Mutating a minibinder against an acyl carrier protein

The target is an acyl carrier protein from Elusimicrobiota.

Target sequence: MIKEEIIRKVNDALIKEFELDPAVMKPDANFFADLGLDSLDAVDMVVVLEQAFKVKMRTNYEIGKIITLNDLYNYIEGLMKKNV

Starting binder: SPAEKMIFRVKEALRFIEAILEEMIEEPVKDPKIKKEMYQFVNKAASDEYEKVKEVIEEQDEKGEEIDEDEVRRMLRKFSEDMKRIIKELIKQQ

Predicted starting complex, target first:
Amino acid sequence: MIKEEIIRKVNDALIKEFELDPAVMKPDANFFADLGLDSLDAVDMVVVLEQAFKVKMRTNYEIGKIITLNDLYNYIEGLMKKNV
Amino acid sequence: SPAEKMIFRVKEALRFIEAILEEMIEEPVKDPKIKKEMYQFVNKAASDEYEKVKEVIEEQDEKGEEIDEDEVRRMLRKFSEDMKRIIKELIKQQ
């Protein structure tokens, strides 16, 4: 799966799940400050993305480093490379 | 059950909050002893908050009430914001 497909699929899933305005889906958008999501939303986000990409996300150590949409895209790209 | 599912979600949400707080500590706190103490403080605070939120959920469940997800969200947001404020202040005091 190429990076552009990952970006589209992540954005589509998040916009649908959280009813986000597509205009705020900038690569540098902060999940909490810019997208208005909270820690329970983060739990839900993991579930939605695991289903969409058929992966298991490790949320313990790495979640503190995933702050923006671009961080998330890069994280998922790394997971997809390991699975393929 | 709805209560058990919400308690599990709360546990996961607090792990996210704890990870974020630990990331805030990692780079600016240079003294290993102070860093360890701050991690322990965060861990204890998150554990205490988990028990508080769990108790609220269990009381609602015991009364036959629907679980008030908005209240749970408010408790977690307040905890996250309070802890961020405390951690930032502790970092400044170094």

All structures and outcomes here are computed predictions that no experiment has verified.

Determine whether predicted binding rises after R9H/E69R/R77M in the starting binder.

Prediction: No, it falls sharply, and the mutant cannot be placed reliably on the target. In the starting binder, Arg9 of helix 1 lies against target Leu40 and forms a salt bridge with target Asp44. On helix 3, Arg77 pairs with target Asp38, while Glu69 grazes target Leu40. Removing positive charges that face aspartates is a plausible cause, though no single mutation can be blamed. The starting binder remains the current lead.

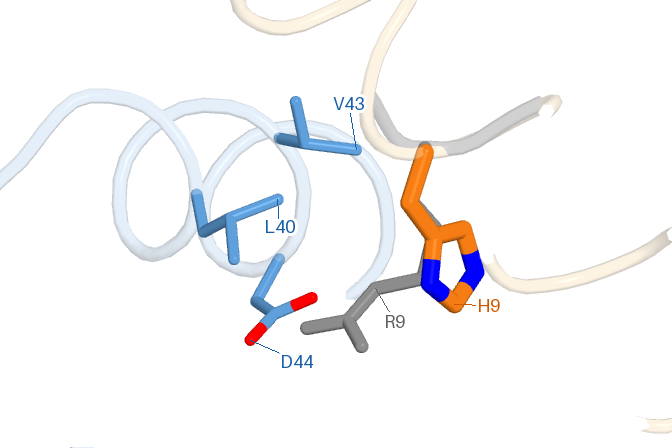
R9H, overlaid on the earlier pose near target Leu40, Val43 and Asp44, with the old side chain gray, the new one orange and target residues blue. Here and below, any dashes link polar atoms that lie close in one sampled model; the text goes by what most predictions agree on, which may be fewer bonds.

True or false: E23V/E26N/K84S is predicted to weaken binding to the target.

Prediction: False, it strengthens binding, and this mutant becomes the current lead. On binder helix 1, Glu23 only brushed target Gly64 and Lys65, whereas Val23 nestles against both and against Tyr61. Binder Glu26 had no lasting contact, but Asn26 rests on target Tyr61 and hydrogen-bonds to it. Binder position 84 stays out of the interface.

Elsewhere, binder Glu12 gains a hydrogen bond to target Thr59, binder Arg15 and Glu22 settle against target Thr59 and Tyr61 respectively, and binder Arg77 loosens from target Asp38. Better coverage of the target's Thr59–Tyr61 loop probably explains the gain, which belongs to the mutations as a set.

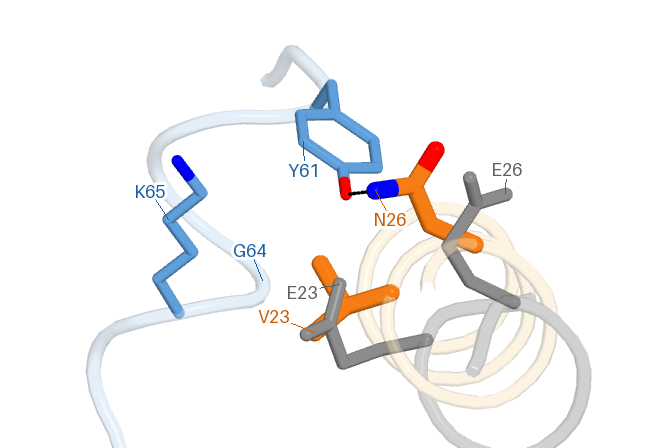
E23V and E26N beside target Tyr61, Gly64 and Lys65.

Is it correct to say that R9I/L76R/R77K outperforms the current lead in predicted binding?

Prediction: Incorrect; it underperforms badly, with no dependable binding arrangement. Isoleucine cannot reproduce the salt bridge from binder Arg9 to target Asp44, and L76R puts a charge where the binder's leucine met the nonpolar target Leu40. Either could be costly. R77K keeps the charge at a position that now only skims target Asp38.

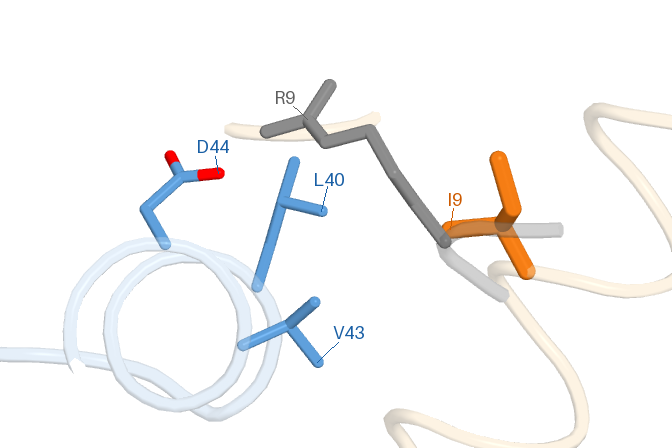
R9I near target Leu40, Val43 and Asp44.

If V10W/I17Y/I20D were made, would predicted binding suffer?

Prediction: Yes, severely, and no trustworthy complex emerges. In the current lead's helix 1, Val10 grazes target Leu40, Ile17 sits against target Ser39, and Ile20 meets target Phe32. The large aromatic rings may crowd the interface, and aspartate is a poor partner for a phenylalanine ring, but these effects cannot be separated.

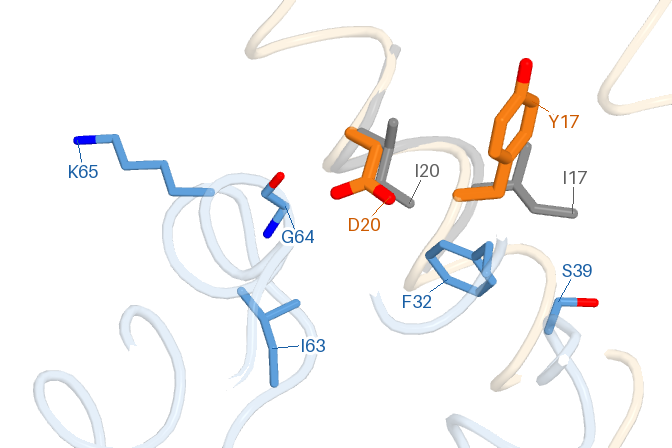
I20D and I17Y, overlaid on the earlier pose near target Phe32, Ser39 and Ile63.

Determine whether modelled binding rises after L76F.

Prediction: No, it falls. Binder Leu76, on helix 3, leans on target Leu40, and Phe76 does the same, so the contacts alone do not explain the decline. The larger, flatter ring may simply fit less well. Leucine stays.

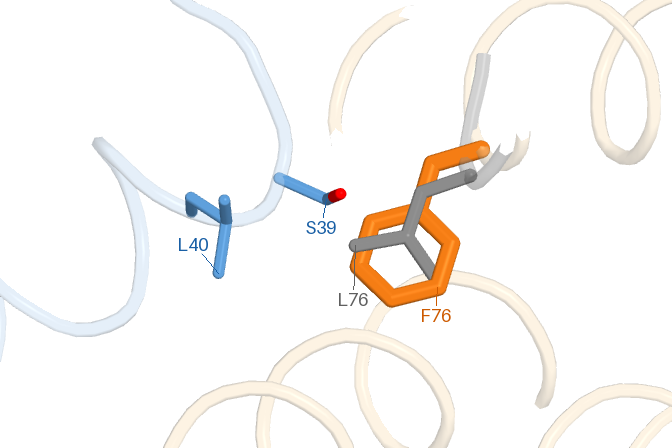
L76F beside target Ser39 and Leu40.

True or false: R9Y/F16M/E22F makes the design a weaker predicted binder.

Prediction: True, it becomes much weaker, and its position on the target is uncertain. Binder Phe16 occupies a largely nonpolar patch formed by target Ala42, Val43, Val46, Thr59 and Ile63, and binder Glu22 lies along target Tyr61. Both replacements are hydrophobic, but their own effects are unknown, because the mutant also gives up the charge at binder position 9 that pairs with target Asp44.

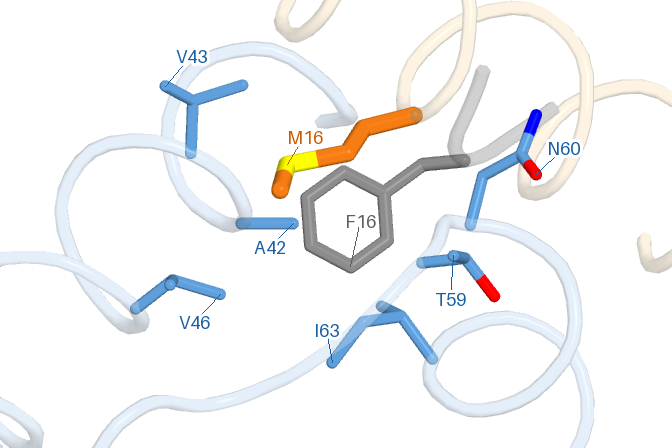
F16M among target Ala42, Val43, Val46, Thr59 and Ile63.

Is it correct to say that E12R/E69A/R73K is expected to bind better than the current lead?

Prediction: Incorrect; it does far worse and finds no convincing placement. Binder Glu12 touches target Val43 and hydrogen-bonds to target Thr59, and E12R reverses its charge. Binder Arg73, on helix 3, forms salt bridges with target Asp38 and Asp41 while lying against Leu40. Binder Glu69 is peripheral, so positions 12 and 73 are the likelier sources of the loss.

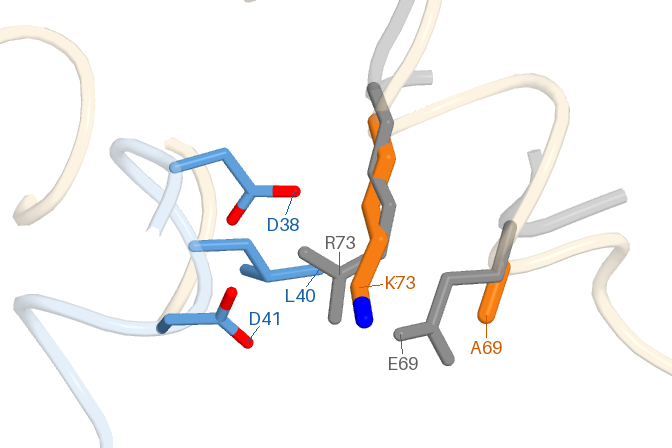
R73K and E69A near target Asp38, Leu40 and Asp41.

If F16I/V23W/R73H were made, would binding be expected to suffer?

Prediction: Yes, greatly, leaving no reliable model of the complex. The mutant shrinks binder Phe16 in the patch around target Val43, puts a bulky tryptophan where binder Val23 sits close to target Gly64, and replaces binder Arg73 with a shorter, mostly neutral histidine opposite target Asp38 and Asp41. This result alone cannot show which change does the damage.

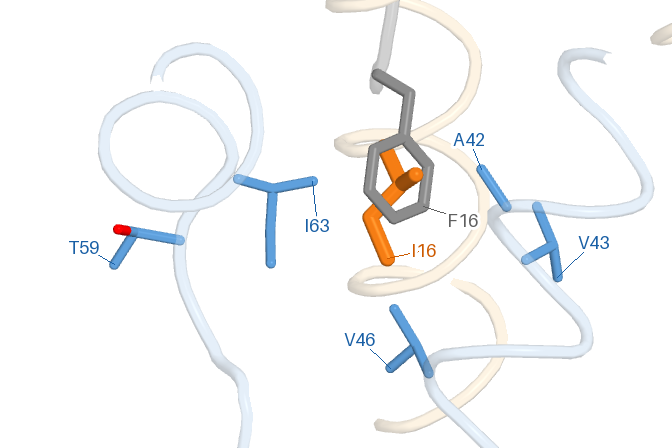
F16I among target Ala42, Val43, Val46, Thr59 and Ile63.

Determine whether predicted binding rises after R9L alone.

Prediction: No, it falls steeply. Binder Leu9 only skims target Leu40 and Val43, the salt bridge to target Asp44 disappears, and binder Phe16 loses touch with target Thr59. Despite its nonpolar neighbours, position 9 appears to need a positive charge. That could also account for the earlier losses in mutants carrying histidine, isoleucine or tyrosine here.

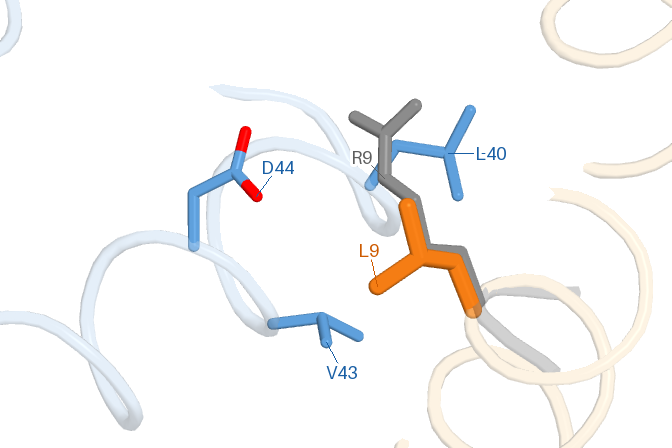
R9L beside target Leu40, Val43 and Asp44.

True or false: R15K/E22Q/R77Q weakens modelled binding.

Prediction: False, binding strengthens, and this mutant takes over as the current lead. Like the residues they replace, binder Lys15 rests on target Thr59, binder Gln22 lies against target Tyr61, and binder Gln77 just reaches target Asp38. The contacts therefore do not explain the gain, though the result shows that position 77 can do without a positive charge.

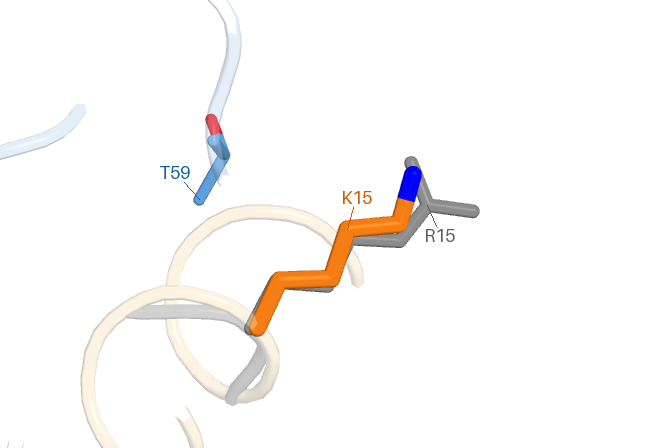
R15K beside target Thr59.

Is it correct to say that K15Q/A19Y/R73V beats the current lead in predicted binding?

Prediction: Incorrect; it falls far behind, with no credible docking arrangement. Binder Lys15 loses its charge beside target Thr59, and tyrosine may be too large where binder Ala19 fits against target Tyr61. Valine at binder position 73 cannot form salt bridges with target Asp38 or Asp41. Any of these could contribute.

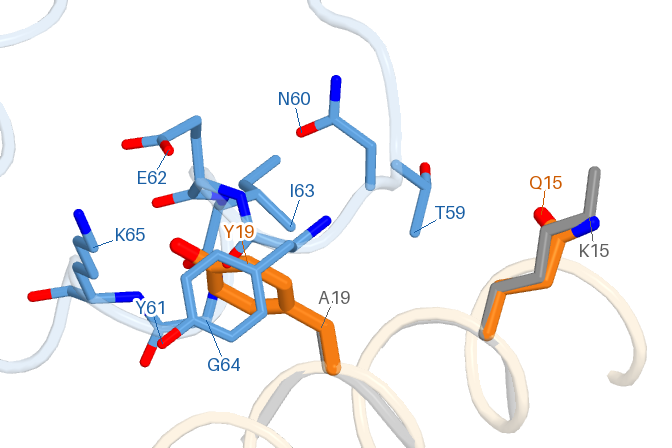
A19Y and K15Q, overlaid on the earlier pose near target Thr59, Asn60 and Tyr61.

If R73K alone were made, would predicted binding suffer?

Prediction: Yes, it would suffer heavily. Binder Lys73 still touches target Asp38 and Leu40 and keeps the salt bridge to Asp38, but the bridge to target Asp41 is gone. Arginine's broad guanidinium group can span neighbouring carboxylates more readily than lysine's compact amino group. Charge alone seems insufficient here, which fits the poor results of every mutant that replaces Arg73.

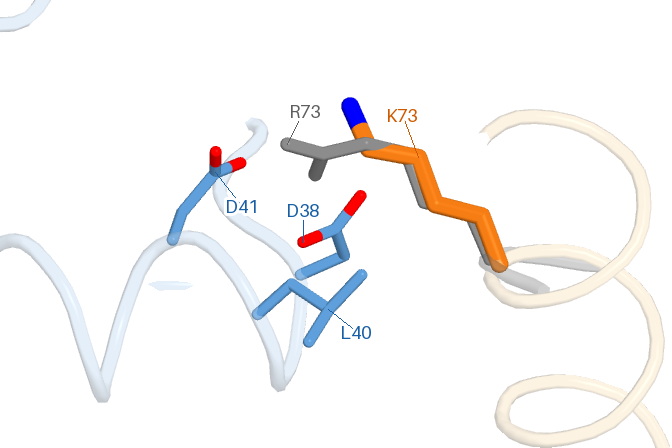
R73K beside target Asp38, Leu40 and Asp41.

Determine whether computed binding rises after R9K/Q22D/E69N.

Prediction: No, it stays about level, and the current lead is kept. Binder Lys9 preserves the salt bridge to target Asp44, although it gives up arginine's contact with target Leu40 and Val43. Binder Met6 now reaches target Leu40, binder Asp22 still lies against target Tyr61, and binder Asn69 makes no lasting contact. In this combination lysine serves at position 9, probably because the charge pairing matters most there.

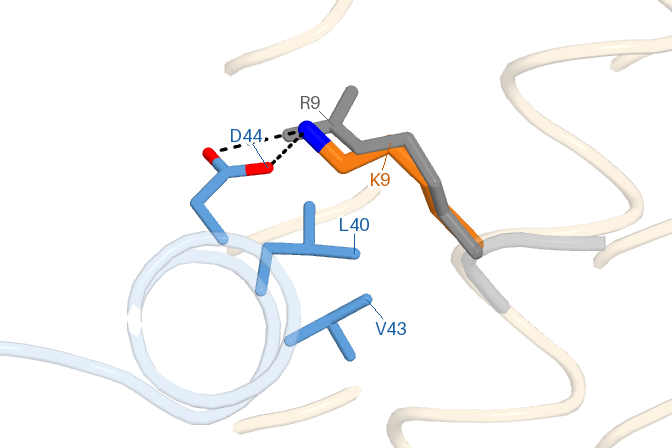
R9K beside target Leu40, Val43 and Asp44.

True or false: P2A is predicted to make the binder weaker.

Prediction: False; its binding barely shifts. Position 2 lies at the start of binder helix 1, where neither proline nor alanine holds any contact with the target. The mutation is not carried forward.

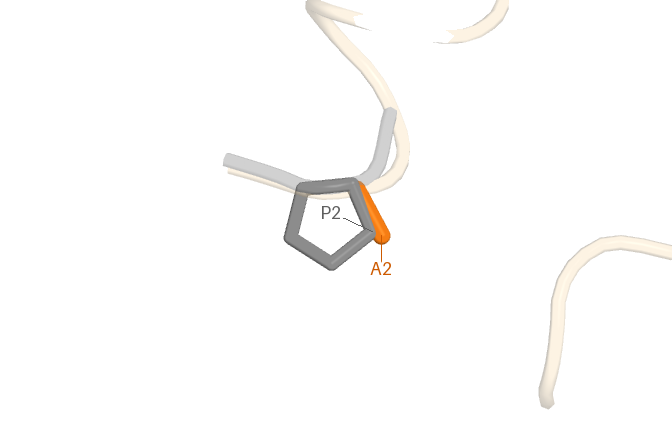
P2A, with no target residue close enough to be drawn.

Is it correct to say that F16I alone outperforms the current lead in modelled binding?

Prediction: Correct; it does, and it becomes the current lead. Just before this mutation, binder Phe16 touches target Phe32, Ala42 and Ile63. Ile16 instead meets target Ala42, Val43 and Thr59, and binder Ile20 gains contact with target Gly64. The smaller, branched side chain may let helix 1 seat more snugly. The earlier loss with F16I/V23W/R73H therefore probably came from the other mutations, although it arose in a slightly different background.

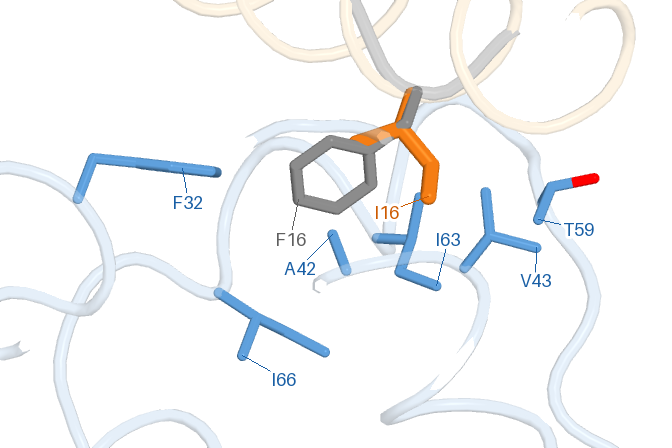
F16I among target Phe32, Ala42, Val43, Thr59 and Ile63.

If R9D were made, would binding be predicted to suffer?

Prediction: Yes, drastically, and the binder no longer has a well-defined place on the target. Binder Arg9 paired with target Asp44, whereas aspartate would offer it a like charge. A lost attraction and possible repulsion fit the pattern at position 9, where only arginine and lysine support predicted binding.

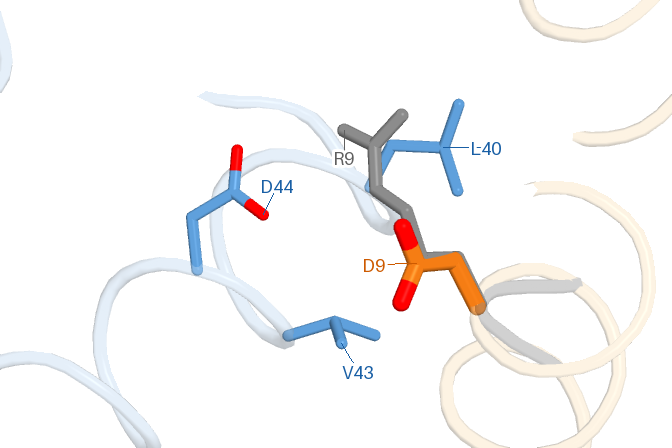
R9D, overlaid on the earlier pose near target Leu40, Val43 and Asp44.

Determine whether predicted binding rises after I17V.

Prediction: No, it stays essentially flat. The shorter binder Val17 only brushes target Ser39, which Ile17 met more fully. Meanwhile, binder Ala13 gains contact with target Leu40 and binder Ile20 with target Ile67, perhaps offsetting the loss. Isoleucine is retained.

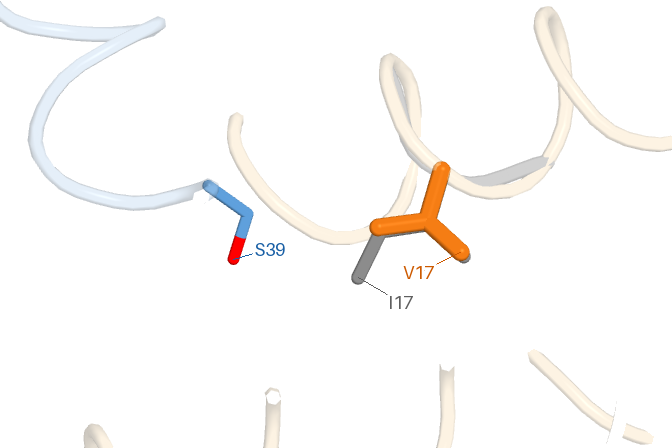
I17V beside target Ser39.

The best design overall carries R15K/F16I/E22Q/E23V/E26N/R77Q/K84S. It is predicted to bind far better than the starting binder, and its interface is modelled with confidence.

Final binder: SPAEKMIFRVKEALKIIEAILQVMINEPVKDPKIKKEMYQFVNKAASDEYEKVKEVIEEQDEKGEEIDEDEVRRMLQKFSEDMSRIIKELIKQQ

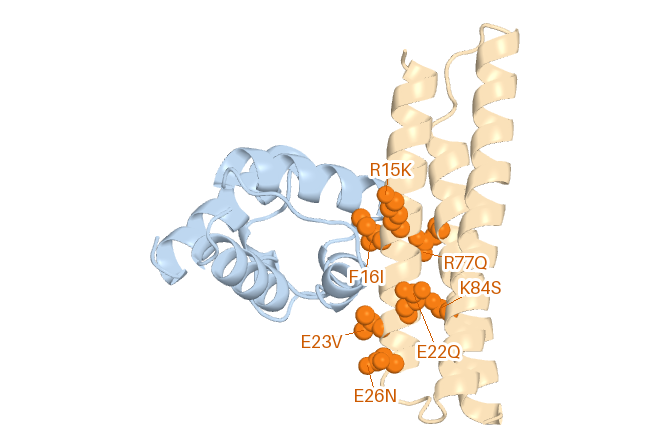
The whole final complex, with the target pale blue, the binder pale orange and side chains that differ from the start shown as orange spheres.

For this target, the predictions favor positive charges facing its aspartates. Binder position 73 calls for arginine, which pairs with both target Asp38 and Asp41. Binder position 9 needs a positive side chain for target Asp44, with arginine retained and lysine tolerated in one combination.

They also favor modestly sized nonpolar side chains through the middle of the interface. The binder's Ile16 suits the target's Ala42, Val43 and Thr59, and its Leu76 suits target Leu40, each doing better than phenylalanine. Binder Ala13 and Ile17 cover target Ser39, with valine also acceptable at 17, and binder Ile20 meets target Phe32 and Gly64.

Around target Tyr61, the favored binder has small Ala19 and Val23 alongside polar Gln22 and hydrogen-bonding Asn26, while its Glu12 and Lys15 engage target Thr59. The support for these comes from contacts and grouped mutations, so their individual worth is less certain.

The predictions argue most clearly against removing or reversing the charge at binder position 9 and against replacing Arg73, even with lysine. More tentatively, they discourage large aromatic rings in place of the binder's small interface residues, and charges at its nonpolar positions 20 and 76.